# Fitting a minibinder to the helical face of a MarR regulator

How does a small protein grip a surface where oily and charged side chains sit side by side? That is the problem posed by this site on a MarR family DNA-binding transcriptional regulator from Streptomycetaceae. Its mostly helical surface mixes leucine, phenylalanine, isoleucine and alanines with aspartates and arginines, so covering one kind of chemistry means approaching the other.

The target sequence: MAVDEPMAEVTESDPLDRLGFLLARNGAIANSRVHHAFETCGLAARQGTTLMLLGKSGFMSQQALAAALSVDPSVMVAILNDLESARLVERRRDPSDRRRHIVAITEAGRRQLAKAQEAVAEVEQGLFADLTPDEVAALRGLLARVRTSPSDEVCAE

The starting design, a 78-residue minibinder: SEELKRILKEIEFFEENGVDDKDFLKFFATVIAESVEEKDKKRLSEMLNALDNGEITPKEVYQELEELYEKLIKKEEQ

Here is the predicted structure of the unmutated complex.
Amino acid sequence: MAVDEPMAEVTESDPLDRLGFLLARNGAIANSRVHHAFETCGLAARQGTTLMLLGKSGFMSQQALAAALSVDPSVMVAILNDLESARLVERRRDPSDRRRHIVAITEAGRRQLAKAQEAVAEVEQGLFADLTPDEVAALRGLLARVRTSPSDEVCAE
Amino acid sequence: SEELKRILKEIEFFEENGVDDKDFLKFFATVIAESVEEKDKKRLSEMLNALDNGEITPKEVYQELEELYEKLIKKEEQ
Repeated sequence: MAVDEPMAEVTESDPLDRLGFLLARNGAIANSRVHHAFETCGLAARQGTTLMLLGKSGFMSQQALAAALSVDPSVMVAILNDLESARLVERRRDPSDRRRHIVAITEAGRRQLAKAQEAVAEVEQGLFADLTPDEVAALRGLLARVRTSPSDEVCAE
Repeated sequence: SEELKRILKEIEFFEENGVDDKDFLKFFATVIAESVEEKDKKRLSEMLNALDNGEITPKEVYQELEELYEKLIKKEEQ
């Protein structure tokens, strides 16, 4: 039996009571605190995010990075130039296709990423300090189910 | 009104947390825009445009918003 989620509707005139506002508010605050954590490690916000993405896979194309950060290609090039100047990333040939270039995290980049990950973990501990571990797990499950793709019918009616 | 006081408290909290998202600043400005004098509405619109152009900082916009909300709250208490 499918659960019919109602469309969000304003039952009150107070926009601060909308659940969508609460999500956006808490997301913006969390993001700001993560960016500050990156700054304490000497990383600009987008540099820190780039390293986090590269740490997961070890390497990514510039196009994949730009898409993940939602930035124009020229902005991504500037971010990568700064990271390369700091020796935290490098461009390499794709091991599976030597005609293609990828961005790879260096050993120095992995050390810097580890520091950033510790700082981000402290941010998350603070954000959820008033929640129990079971409540955090439930929150993760609920957030994973929120529809964020452009609205498409999943199955034909 | 209590709604204005609650919104002012949120503005202060956003500033404390360093949130510089233009959409939130625009949202707070939109809420008060019809309740302030026309010159203040025009100034606020000009400040948001300057923010878009990088000519002023989010801190300057927060300060203006706080002043406008405080002014309106005091006016309502009279």

All structures and binding outcomes here are computed predictions, and none comes from an experiment. In each trial, a script makes one or more changes to the current lead, the best binder so far. Residues belong to the binder unless marked as the target's.

## Helix 2 and the nonpolar patch

What does F27→Y do to a helix 2 ring that rests against target P15 and F21? The modelled interface improves, and this design becomes the current lead. Y27 touches target F21 and A24, while new contacts form elsewhere: F14 with target I29, F28 with target F21, and V31 with target P15. E10 stops packing against target R25. The benefit may come from a small resettling of the whole binder.

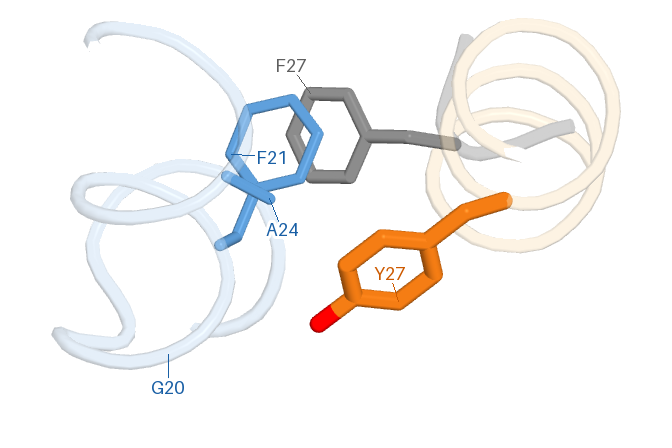
F27→Y near target G20, F21 and A24, with the old binder laid onto the new pose, the old side chain gray, the new one orange and target residues blue. Here and below, any dashes link polar atoms that lie close in one sampled model; the text follows the consensus of the predictions, so the two can differ.

How does V31→D fare, where valine meets target P15, L16 and F21? It ranks far lower, and no reliable bound arrangement emerges. The likely cost is stripping water from a carboxylate among nonpolar neighbors that cannot compensate.

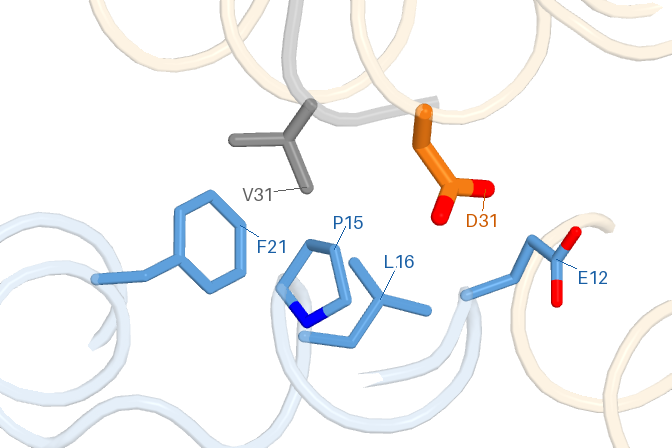
V31→D laid onto the earlier design's pose, near target P15, L16 and F21.

What about F24→Y, on the ring nestled among target F21, A24, R25 and A28? The modelled interface deteriorates sharply, leaving the binder's placement uncertain. Unlike position 27, this spot may offer a hydroxyl neither room nor a hydrogen-bond partner.

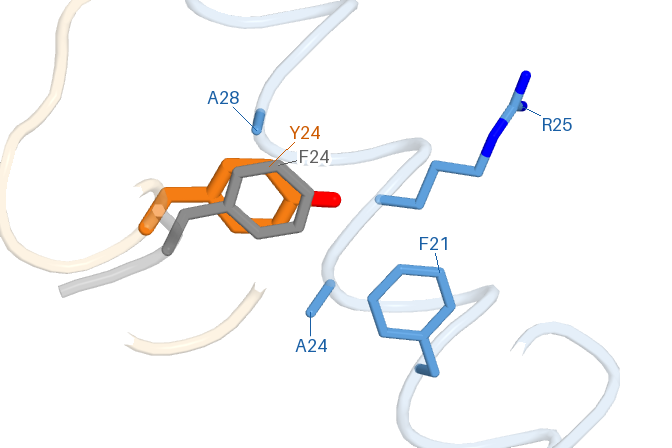
F24→Y among target F21, A24, R25 and A28.

## The loop and the neighboring helices

What happens when N17→E, V19→L and F24→I arrive together? N17 has a backbone hydrogen bond with target S32 and also bonds to target R33, V19 covers target A28 and I29, and F24 lies between target F21 and A28. The combination ranks lower. E17 forms a salt bridge with target R33, and Y27 gains a hydrogen bond to the backbone of target P15, but L19 keeps only target I29 and I24 only target A24. Thinner packing plausibly outweighs the gains, though no single change can be blamed.

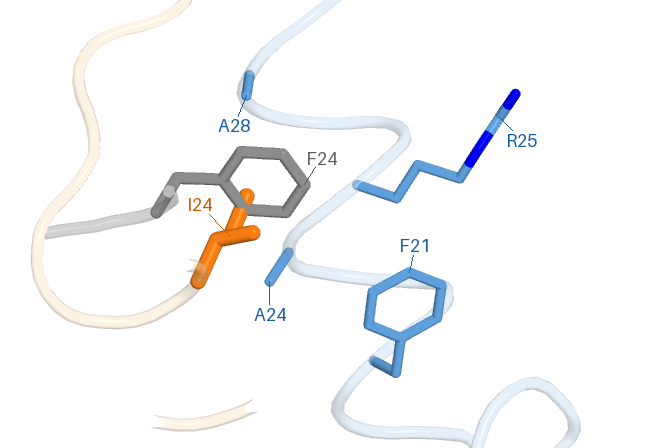
F24→I, one of the combined changes, with target F21, A24, R25 and A28.

And V19→P, Y27→F and N49→S? These replace the loop valine on target A28 and I29, the tyrosine on target F21 and A24, and a helix 3 residue with no lasting target contact. The design ranks far lower and has no dependable docking. Since the starting design docks with F27, proline's constraint on the loop is a reasonable suspect, but the trial does not isolate it.

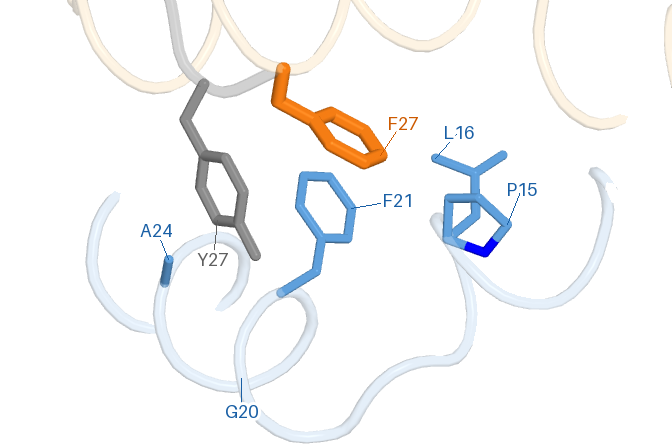
Y27→F, with the variant laid onto the earlier design's pose, near target P15, F21 and A24.

Can F24→L alone stand in for the ring's contacts with target F21, A24, R25 and A28? The modelled interface deteriorates badly, and the binder cannot be placed with confidence. Leucine is also hydrophobic, which suggests that the ring's reach and flat shape matter too.

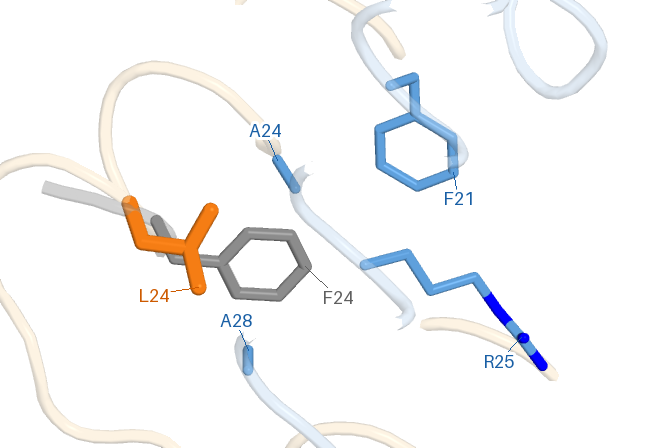
F24→L beside target F21, A24, R25 and A28.

## Helix 1 and the charged rim

What follows from F13→M, where a helix 1 ring leans on target I29? This variant ranks far lower. There is no trustworthy complex to inspect, but flexible methionine may be a poor substitute for a broad, rigid surface.

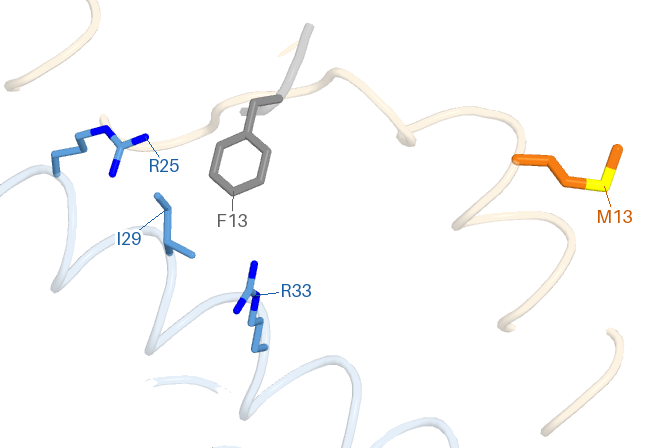
F13→M laid onto the earlier design's pose, near target R25, I29 and R33.

How does N17→T affect the end of helix 1, where asparagine hydrogen-bonds with target S32 and R33? The modelled interface deteriorates greatly, with no convincing binding geometry. Threonine holds its polar group close to the backbone, perhaps too far from the arginine, and its branching may strain the helix end.

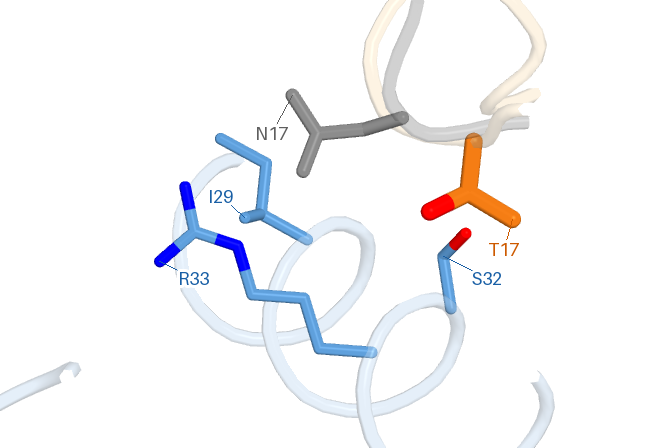
N17→T laid onto the earlier design's pose, near target I29, S32 and R33.

What does N17→E do on its own to those same links with target S32 and R33? The design ranks higher, so the current lead now carries both Y27 and E17. The backbone hydrogen bond to target S32 survives, and the contact with target R33 becomes a salt bridge. Glutamate's reach and negative charge probably suit the arginine, a benefit apparently masked when it came with L19 and I24.

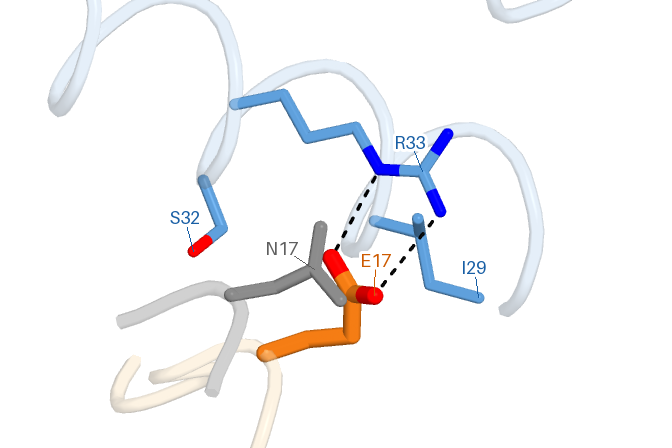
N17→E with target I29, S32 and R33.

Does R6→K matter, given that the arginine pairs with target D14 and D17 and lies against target L16? The ranking is essentially unchanged, and the current lead keeps R6. Lysine makes the same salt bridges and packing, suggesting that a positive charge on a long side chain is sufficient.

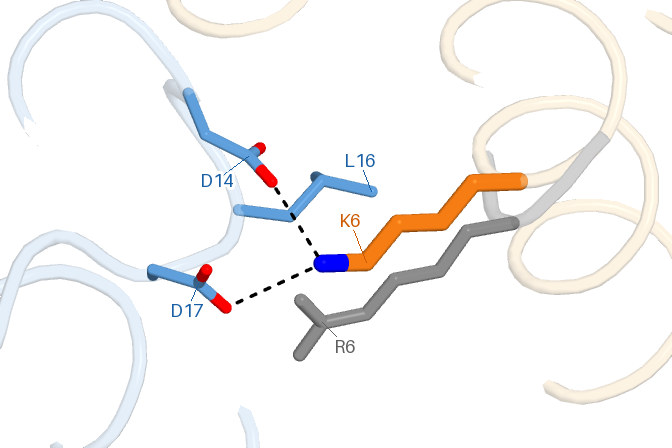
R6→K with target D14, L16 and D17.

## Across helices 1 and 2

What comes of combining E3→Y, E17→W and F24→Y? E3 has no consistent partner, E17 holds target S32 and R33, and F24 touches target F21, A24, R25 and A28. The result ranks far lower, without a credible bound structure. Y24 could be explanation enough, given its effect alone, and tryptophan cannot preserve the salt bridge. The effect of Y3 remains unknown.

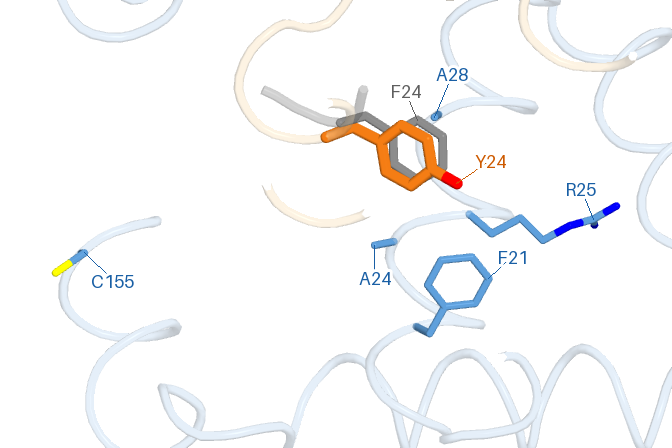
F24→Y from the combined variant, with target F21, A24, R25 and A28.

How about E3→I, A29→I and I32→S? Neither E3 nor A29 regularly touches the target, and I32 only grazes target L16. The modelled interface improves, and all three changes join the current lead. I3 now sits against target L16 and F13 gains contact with target R25, while the binder's I29 and S32 make no persistent target contact. Extra nonpolar coverage may help, but the credit cannot be divided among the changes.

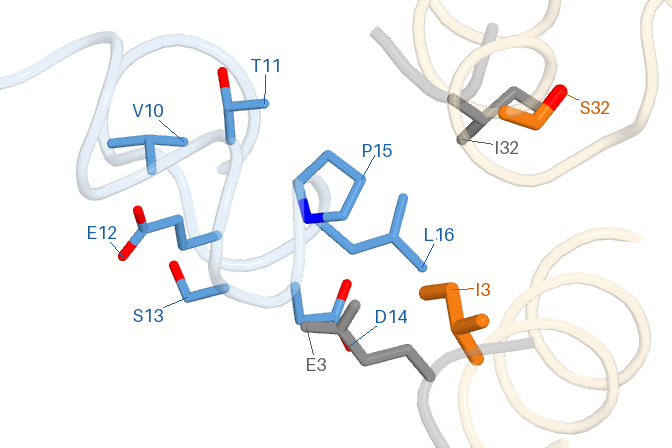
E3→I and I32→S near the target stretch from V10 to L16.

## In and around the connecting loop

Does D20→Q make a difference at a loop position with no stable target partner? The design ranks about level, and D20 stays. Glutamine finds no partner either, so this charge seems to matter little to the interface.

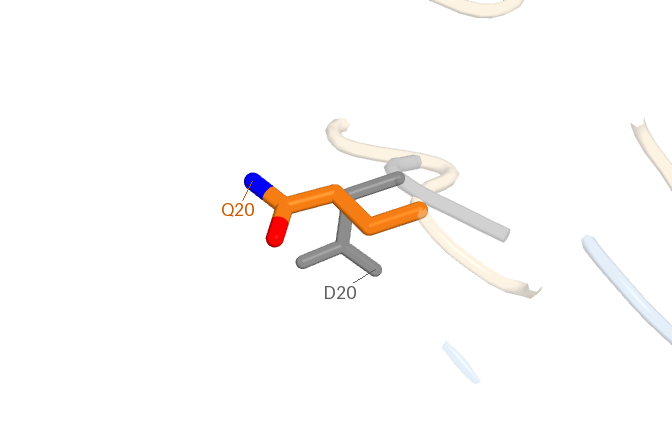
D20→Q, with no target residue close enough to be drawn.

What is the effect of F14→L, where the ring lies along target R25? The modelled interface holds roughly steady, and the current lead retains F14. Leucine touches target I29 instead, while E10 picks up packing against target R25, possibly compensating. I3 also loses contact with target L16, a reason for caution in crediting that contact with the earlier gain.

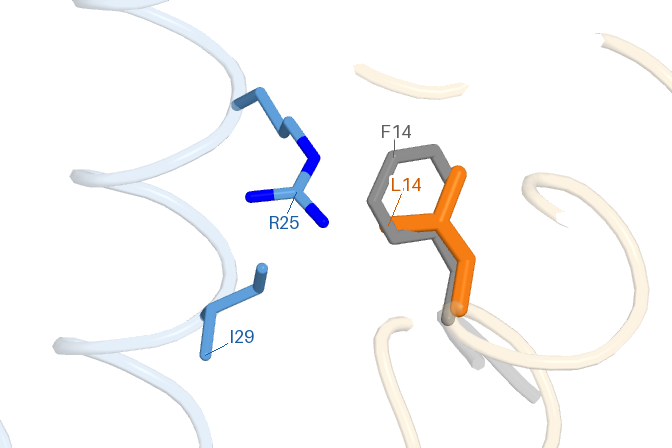
F14→L with target R25 and I29.

What if F24→G removes the side chain facing target F21, A24, R25 and A28? The variant ranks far lower. Glycine makes no sustained contact, and V19 loses target I29. New packing of E10 on target R25 and F14 on target A28 apparently cannot replace the ring, and glycine may also loosen helix 2.

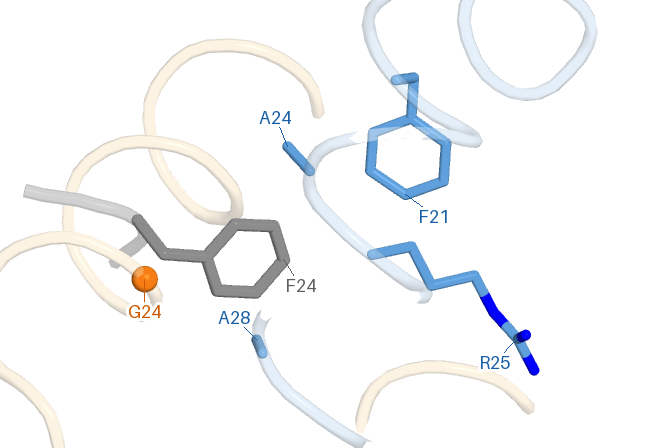
F24→G opposite target F21, A24, R25 and A28.

How does the loop respond to V19→K, where valine covers target A28 and I29? The modelled interface deteriorates steeply. Lysine only brushes target A28, I29 and S32, and neighboring G18 loses its backbone hydrogen bond to target S32. A long, charged side chain probably keeps the loop from seating closely.

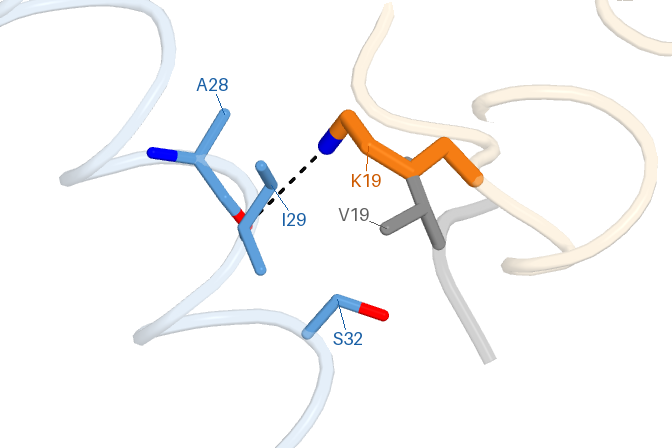
V19→K with target A28, I29 and S32.

## The interface as a whole

The best design carries F27→Y, N17→E, E3→I, A29→I and I32→S. It ranks far higher than the start, and its interface is predicted with confidence.

Its sequence: SEILKRILKEIEFFEEEGVDDKDFLKYFITVSAESVEEKDKKRLSEMLNALDNGEITPKEVYQELEELYEKLIKKEEQ

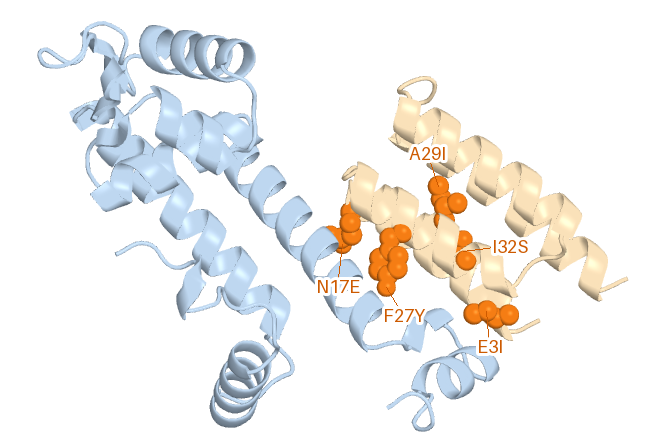
The final complex, with the target pale blue, the binder pale orange and side chains that differ from the start as orange spheres.

The predictions favor a closely fitted nonpolar center. Phenylalanine at binder position 24 covers target F21, A24, R25 and A28, and every variant replacing it ranks lower. Around it, the favored residues are F13 against target R25 and I29, compact V19 on target A28 and I29, and Y27, F28 and V31 around target F21. Position 14 accepts either phenylalanine or leucine.

At the rim, the predictions favor complementary charges: arginine or lysine at position 6 for target D14 and D17, and glutamate at 17 for target R33. The final model also pairs E10 with target R25 and E34 with target R18, though neither position is tested. Isoleucine at 3 is supported only as part of a group.

For predicted binding, the things to avoid are charge at the nonpolar positions 19 and 31, methionine at 13, threonine at 17, and either adding a hydroxyl to the ring at 24 or trading it for something smaller.